# Editing a nanobody against an actinomycete acylphosphatase

Target, an acylphosphatase from Actinomycetes: MGRGATQGPGQGDRPGPRTSAAARVRGRVQGVGFRWWFRSELERRGLTGTATNLADGSVEVTLAGAADAVADLLAALHGPDAPGRVDAVDPLPPPPSER

Starting binder, a 112-residue nanobody: EVQLVESGGGLVQAGGSLRLSCVASGISIDGHRMAWYRQPPGNERDWVATIVPLFVLYADSVKGRFTVSRDNAKNTLYLQMNSLEPEDTATYYCWDYDYDIWGQGTLVTVSS

Folding the sequences together gives this model.
Amino acid sequence: MGRGATQGPGQGDRPGPRTSAAARVRGRVQGVGFRWWFRSELERRGLTGTATNLADGSVEVTLAGAADAVADLLAALHGPDAPGRVDAVDPLPPPPSER
Amino acid sequence: EVQLVESGGGLVQAGGSLRLSCVASGISIDGHRMAWYRQPPGNERDWVATIVPLFVLYADSVKGRFTVSRDNAKNTLYLQMNSLEPEDTATYYCWDYDYDIWGQGTLVTVSS
């Protein structure tokens, strides 16, 4: 029984809360394996999302799923495992929820 | 001794605003993953928002109305609640993920 992600009150069989986020990742992040790494992290964490190269050299990412997993991957963008050199992570508004 | 103490709750009319504070003592909250939860009367505790160093994540029911901020100099986490609705009535709790500690909560009552 490992100590994984910490959960707040109400921990148990109830599904965790869901959320989404988007960000622009600036730096030396194109041509260095960043998008492949990000998609692999989405898969490993049970998240959905996208990673898209932009003309200015940045990468736009989206991610959705369990709130704790979203928070963990956002933190990893500045972590040592992210390929290349991340100079900034700028939050973007997530897409509007469908009705 | 490590404590989180919430304050700022009270009675407010629908459409109104409140700002909740969560003051930490015995630890610095700088860079910590922290969250706000709420427990409506007679219901389960619900996630409201989580702050990490670069992002705040919100539950859909509060997006656009609630804002989390952190003042490291005052060692305080805030929850600004605007456009309050009766469904926002709950006891609000602050939680520090890194230390796994909770405050005692502060009651918010929104009347119609």

The site covers a target helix (Ala67 to Ala75), neighbouring strands (Arg18 to Ala23 and Val89 to Pro91), and loop residues including Pro9, Arg14 and Pro17. At the start, binder Arg33 in CDR1 forms a salt bridge with target Asp72, while Leu54, Phe55 and Leu57 in CDR2 lie against largely nonpolar helix and strand residues. The binder's framework reaches the loops. Nanobody numbering here is simply sequential.

All structures and outcomes are computed, with each edit's effect inferred from a modelled interface rather than measured.

## Round 1: Arg33 to Tyr

The predicted interaction loses a great deal of strength against the starting design. Tyrosine cannot replace arginine's salt bridge to target Asp72, and the variant has no reliable pose. Arg33 stays.

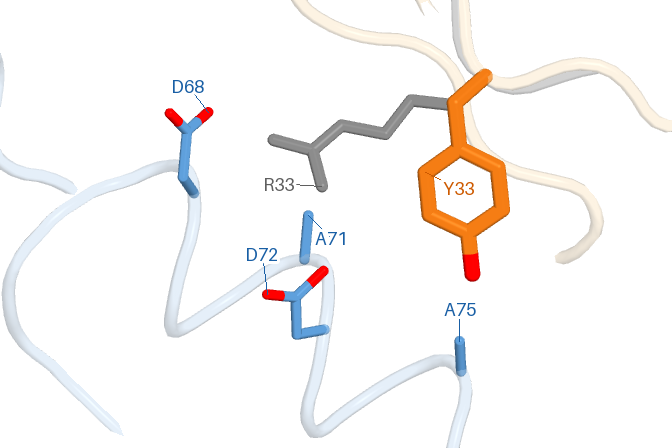
Arg33 to Tyr, overlaid on the earlier pose near target Asp68, Ala71, Asp72 and Ala75, with the old side chain gray, the new one orange and target residues blue. Here and below, any dashes link polar atoms that lie close in one sampled model; a bond that most other predictions lack is treated as absent in the text.

## Round 2: Arg33 to Gln

This edit is predicted to leave a poorer binder. Glutamine can donate hydrogen bonds but has no charge to pair with target Asp72. Its placement is uncertain, and the working design is unchanged.

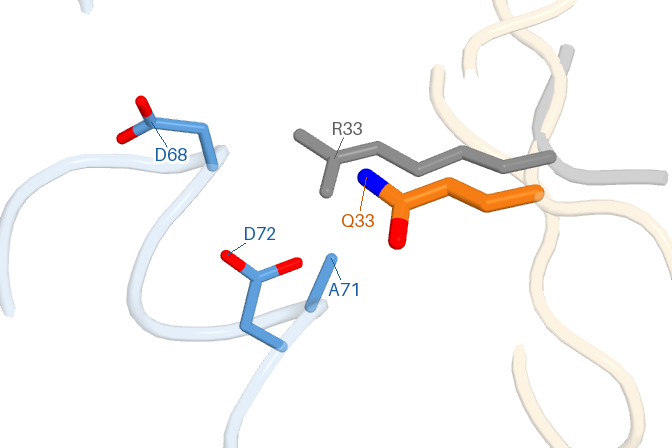
Arg33 to Gln, with target Asp68, Ala71 and Asp72.

## Round 3: Arg33 to His

The modelled interface is much less stable. Histidine is shorter than arginine and mostly neutral at physiological pH, so it is probably a poor partner for target Asp72. No dependable pose emerges, and the edit is dropped.

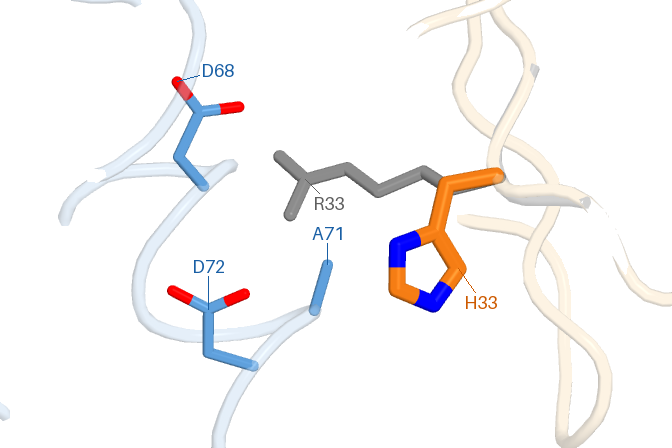
Arg33 to His, overlaid on the earlier pose near target Asp68, Ala71 and Asp72.

## Round 4: Arg33 to Leu

Predicted affinity falls sharply. Leucine offers only hydrocarbon where arginine meets the carboxylate of target Asp72. With no trustworthy pose, the lost charge pair is a likely explanation rather than a demonstrated one. Arg33 is retained.

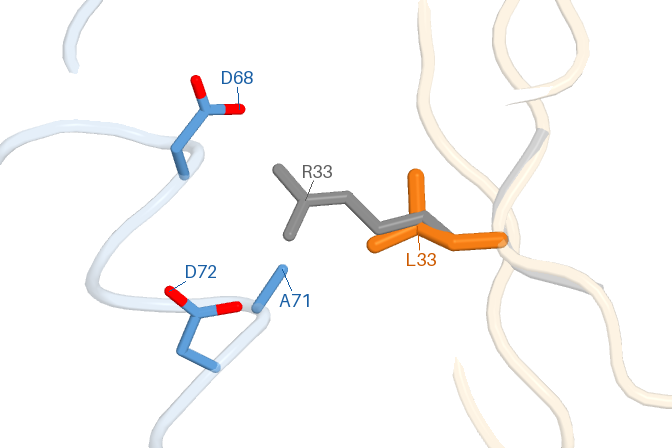
Arg33 to Leu, overlaid on the earlier pose near target Asp68, Ala71 and Asp72.

## Round 5: Tyr97 to Lys

With this CDR3 edit, the binder is predicted to bind far better. Neither tyrosine nor lysine touches the target consistently. The pose shifts, and binder Glu44 loses its salt bridge to target Arg14 while binder Trp95 leaves target Gly8.

These contacts do not explain the gain. Added positive charge may suit the acidic helix, with its Asp68 and Asp72, but that is conjecture. The Lys97 variant becomes the working design.

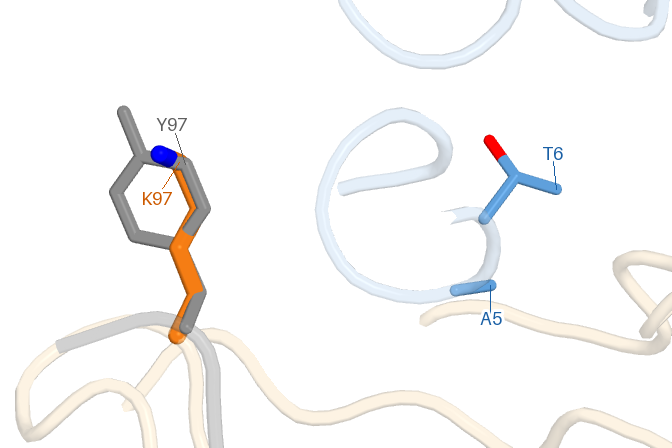
Tyr97 to Lys, with target Ala5 and Thr6.

## Round 6: Thr50 to Tyr

The binder is expected to hold the target about as firmly as the working design does. Threonine makes no steady contact, whereas tyrosine lies against target Ala67, Asp68 and Ala71. As the pose moves, binder Val52 reaches Ala71 and Ala75, and Lys97 pairs with Asp72.

However, binder Arg33 loses Ala71, and both Trp47 and Leu57 lose target Thr19. The gains and losses plausibly cancel, and Thr50 stays.

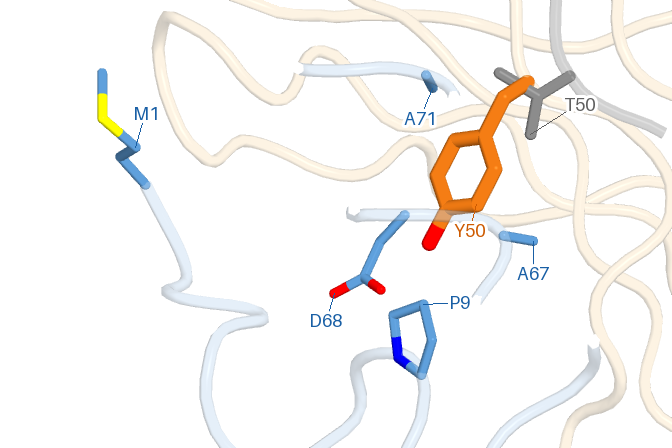
Thr50 to Tyr, with target Met1, Pro9, Ala67, Asp68 and Ala71.

## Round 7: Arg33 to Phe

The computed interaction is far weaker than the working design's. Arginine there both rests against target Ala71 and forms the Asp72 salt bridge. Phenylalanine touches the same residues without the charge pairing.

In the shifted pose, binder Lys97 takes up a salt bridge with Asp72 and Leu57 reaches target Leu74, yet this does not compensate. A charge supplied from elsewhere seems to be no substitute for Arg33, which is kept.

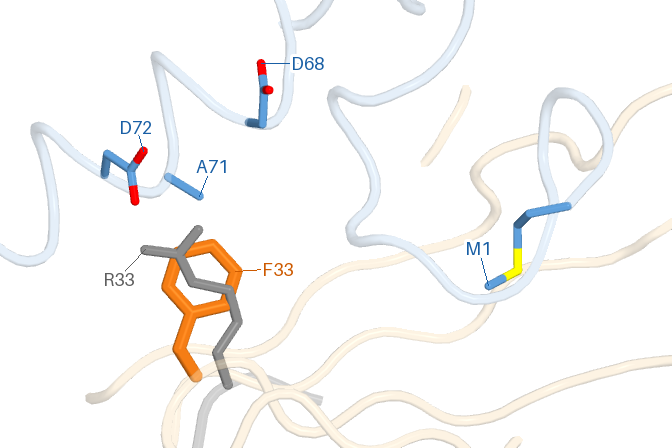
Arg33 to Phe, with target Met1, Asp68, Ala71 and Asp72.

## Round 8: Thr50 to Leu

This edit is predicted to leave a much poorer binder. Leucine gains a contact with target Ala71 that threonine lacks, but the pose changes, separating binder Arg33 from Ala71 and Trp47 from target Thr19.

Tyrosine causes those losses too, with broader helix contact and a new salt bridge in return. Larger residues here may disturb their neighbours, with leucine offering too little to offset that. The edit is discarded.

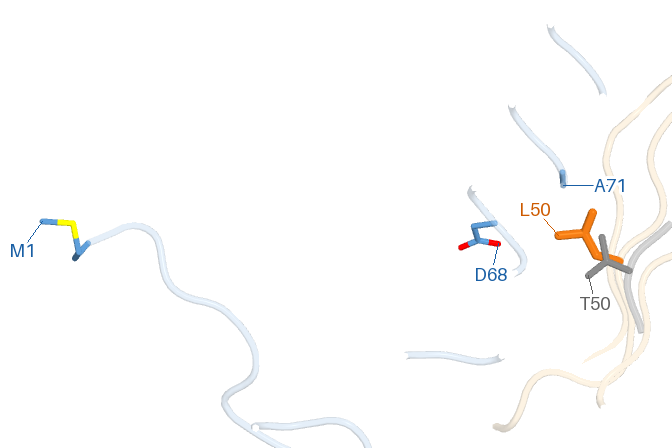
Thr50 to Leu, with target Met1, Asp68 and Ala71.

## Round 9: Leu57 to Ile

The interface is predicted to be less stable. Leucine spans target Thr19 on the strand and Val70 and Ala71 on the helix. Isoleucine keeps those helix contacts but trades Thr19 for Ala67, while binder Val52 moves onto Ala71.

Branching closer to the backbone may make isoleucine worse at bridging helix and strand. Leu57 remains.

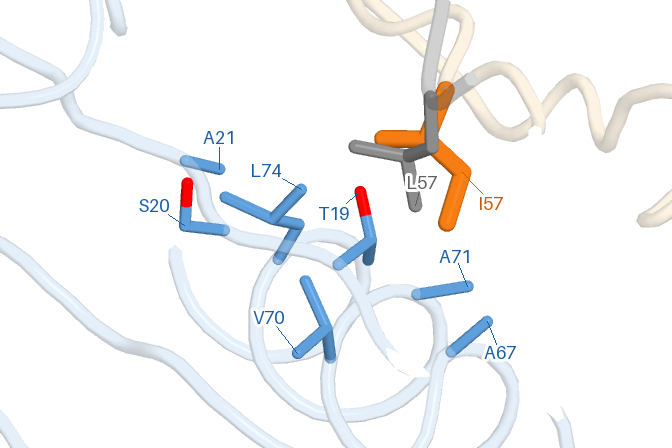
Leu57 to Ile, with target residues including Thr19, Ala67, Val70 and Ala71.

## Round 10: Phe55 to Ile

Computed affinity drops steeply. The phenyl ring sits among target Ala23, Leu74, Val89 and Pro91, a nonpolar patch where helix and strands meet. Isoleucine keeps Leu74 and Pro91 but misses Ala23 and Val89, apparently too small to cover the patch. Binder Leu57 picks up Leu74 in the altered pose, to little avail, so Phe55 stays.

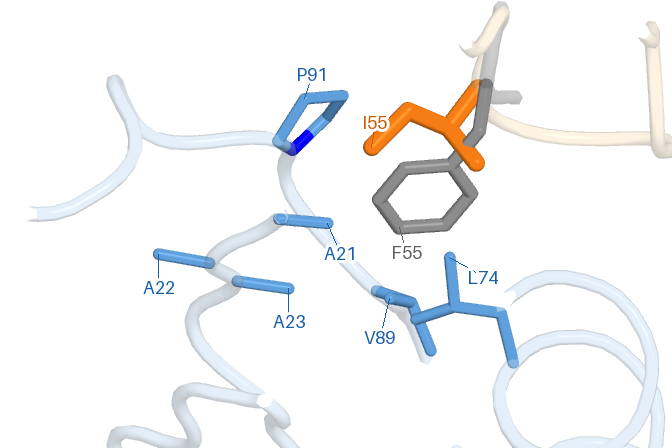
Phe55 to Ile, with target residues including Ala23, Leu74, Val89 and Pro91.

## Round 11: Phe55 to Val

This variant is expected to bind far worse, and it cannot be placed with confidence. Valine is smaller still than isoleucine and would presumably leave more of the ring's nonpolar patch uncovered. It is not carried forward.

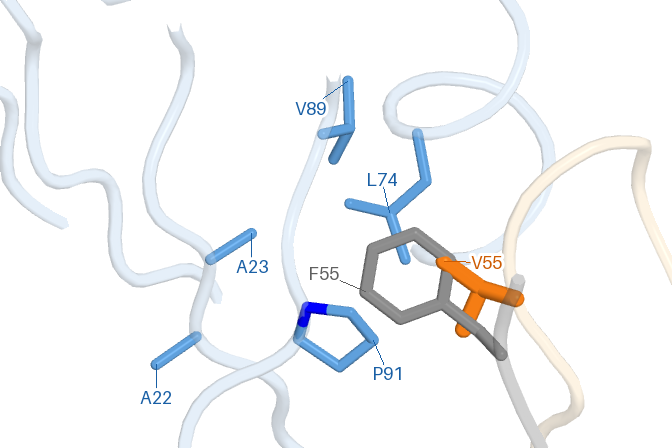
Phe55 to Val, with target Ala22, Ala23, Leu74, Val89 and Pro91.

## Round 12: Leu54 to Val

In the model, the binder holds the target less firmly. Leucine contacts target Val89, whereas valine meets His78 in a shifted pose that also brings binder Leu57 to target Leu74. The shorter side chain may lack the reach for the nonpolar strand surface. The working design keeps Leu54.

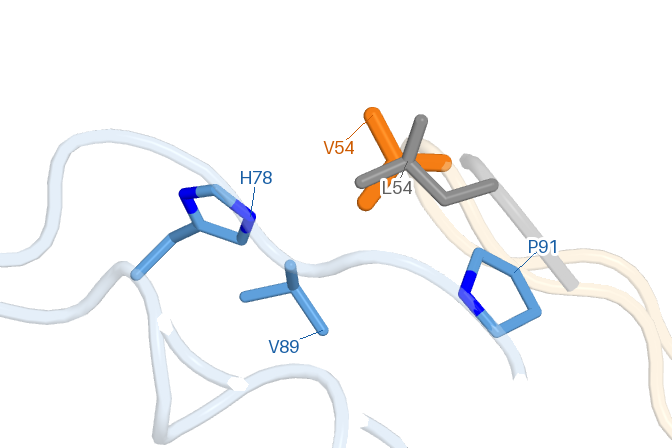
Leu54 to Val, with target His78, Val89 and Pro91.

## Round 13: Phe55 to Leu

The predicted interaction loses much of its strength. Leucine is hydrophobic, but lacks the broad, flat face that phenylalanine presents to target Ala23, Leu74, Val89 and Pro91. The pose is unresolved, though the outcome suggests that hydrophobicity alone is insufficient. Phe55 is retained.

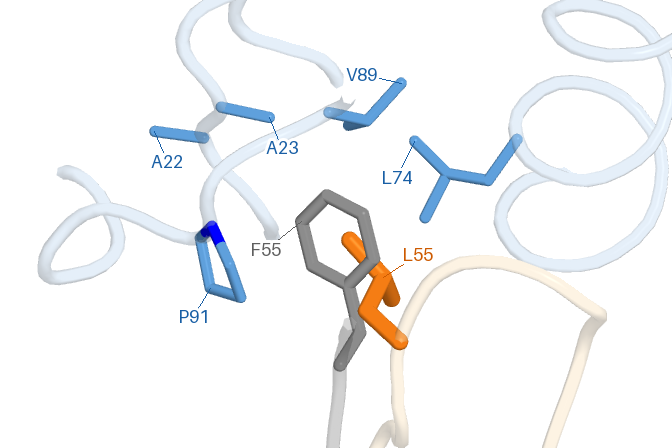
Phe55 to Leu, with target Ala22, Ala23, Leu74, Val89 and Pro91.

## Round 14: Trp95 to Arg

The prediction is for a poorer binder than the working design. Neither residue has a lasting target contact here. With the pose rearranged, binder Thr50 meets target Ala71, Val52 meets Ala75 and Lys97 pairs with Asp68, while Arg33 loses Ala71.

The cause is unclear from these contacts, but extra positive charge in CDR3 is evidently not always favored. Trp95 stays.

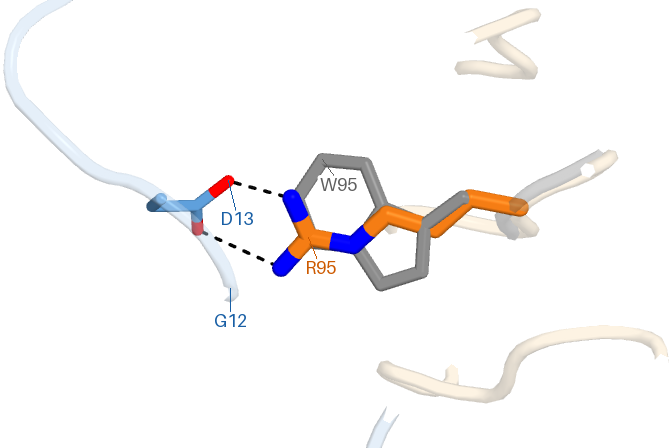
Trp95 to Arg, with the old binder overlaid on the new pose near target Gly12 and Asp13.

## Round 15: Phe55 to Asn

The modelled interface is far less stable. Asparagine puts a small polar amide in place of the ring that covers the target's nonpolar patch, probably failing on both size and chemistry. There is no credible pose, and the edit is dropped.

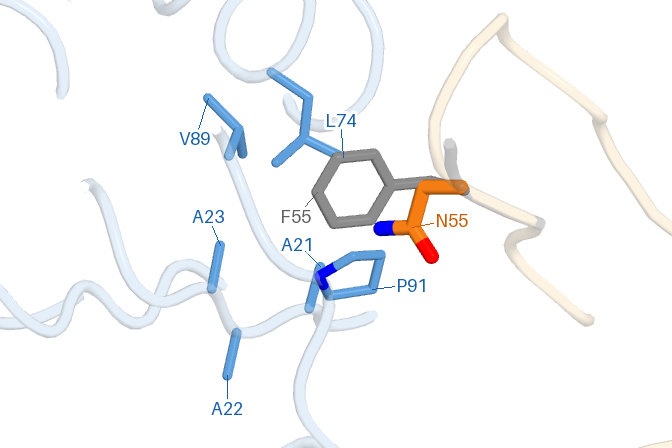
Phe55 to Asn, overlaid on the earlier pose near target residues including Ala23, Leu74, Val89 and Pro91.

## Round 16: Pro53 to Gly

Predicted affinity rises over the working design's. Neither proline nor glycine makes steady contact with the target, but the neighbours move: binder Val52 settles against target Ala71 and Ala75, and Leu54 reaches Pro91.

Replacing rigid proline with flexible glycine plausibly lets CDR2 fit the surface more closely. Gly53 is carried forward.

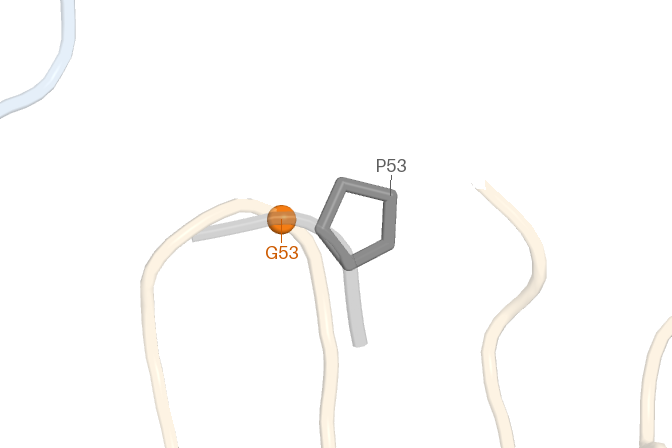
Pro53 to Gly, with no target residue close enough to be drawn.

## The resulting design

The best design combines Tyr97 to Lys with Pro53 to Gly. It has a confidently modelled interface and is predicted to bind far better than the start, although neither edited residue steadily touches the target.

Final sequence: EVQLVESGGGLVQAGGSLRLSCVASGISIDGHRMAWYRQPPGNERDWVATIVGLFVLYADSVKGRFTVSRDNAKNTLYLQMNSLEPEDTATYYCWDKDYDIWGQGTLVTVSS

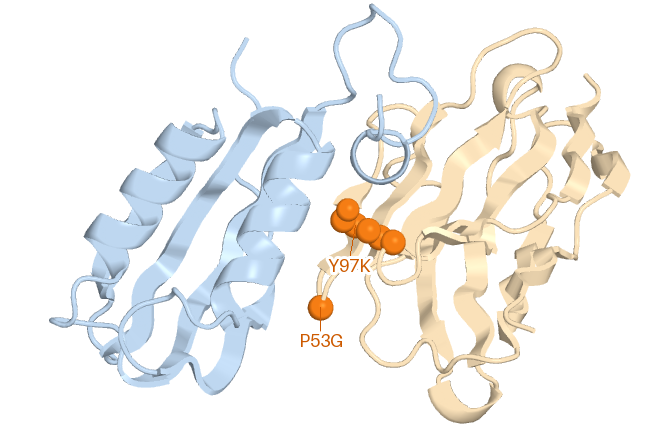
The whole final complex, with the target pale blue, the binder pale orange and the side chains that differ from the start as orange spheres.

## What this target wants from a binder

The predictions favor arginine at binder position 33, paired with target Asp72, and phenylalanine at 55, covering target Ala23, Leu74, Val89 and Pro91. Every replacement tried at either position fares worse. Around the ring they favor leucine at 54, which ends up against Pro91, and at 57, linking Thr19 to the helix. Lysine at 97 and glycine at 53 seem to help indirectly.

The framework supplies further contacts, untested by any edit. Binder Trp47 lies against target Pro17, Thr19 and Ala67, while Tyr37 and Trp102 meet Pro9. Binder Glu44, its salt bridge restored, joins Asp46 in pairing with target Arg14.

The predictions argue against uncharged residues at 33, smaller or polar ones at 55, valine at 54, isoleucine at 57, leucine at 50 and arginine at 95. They also suggest that new contacts are worth little when they come at the expense of existing ones.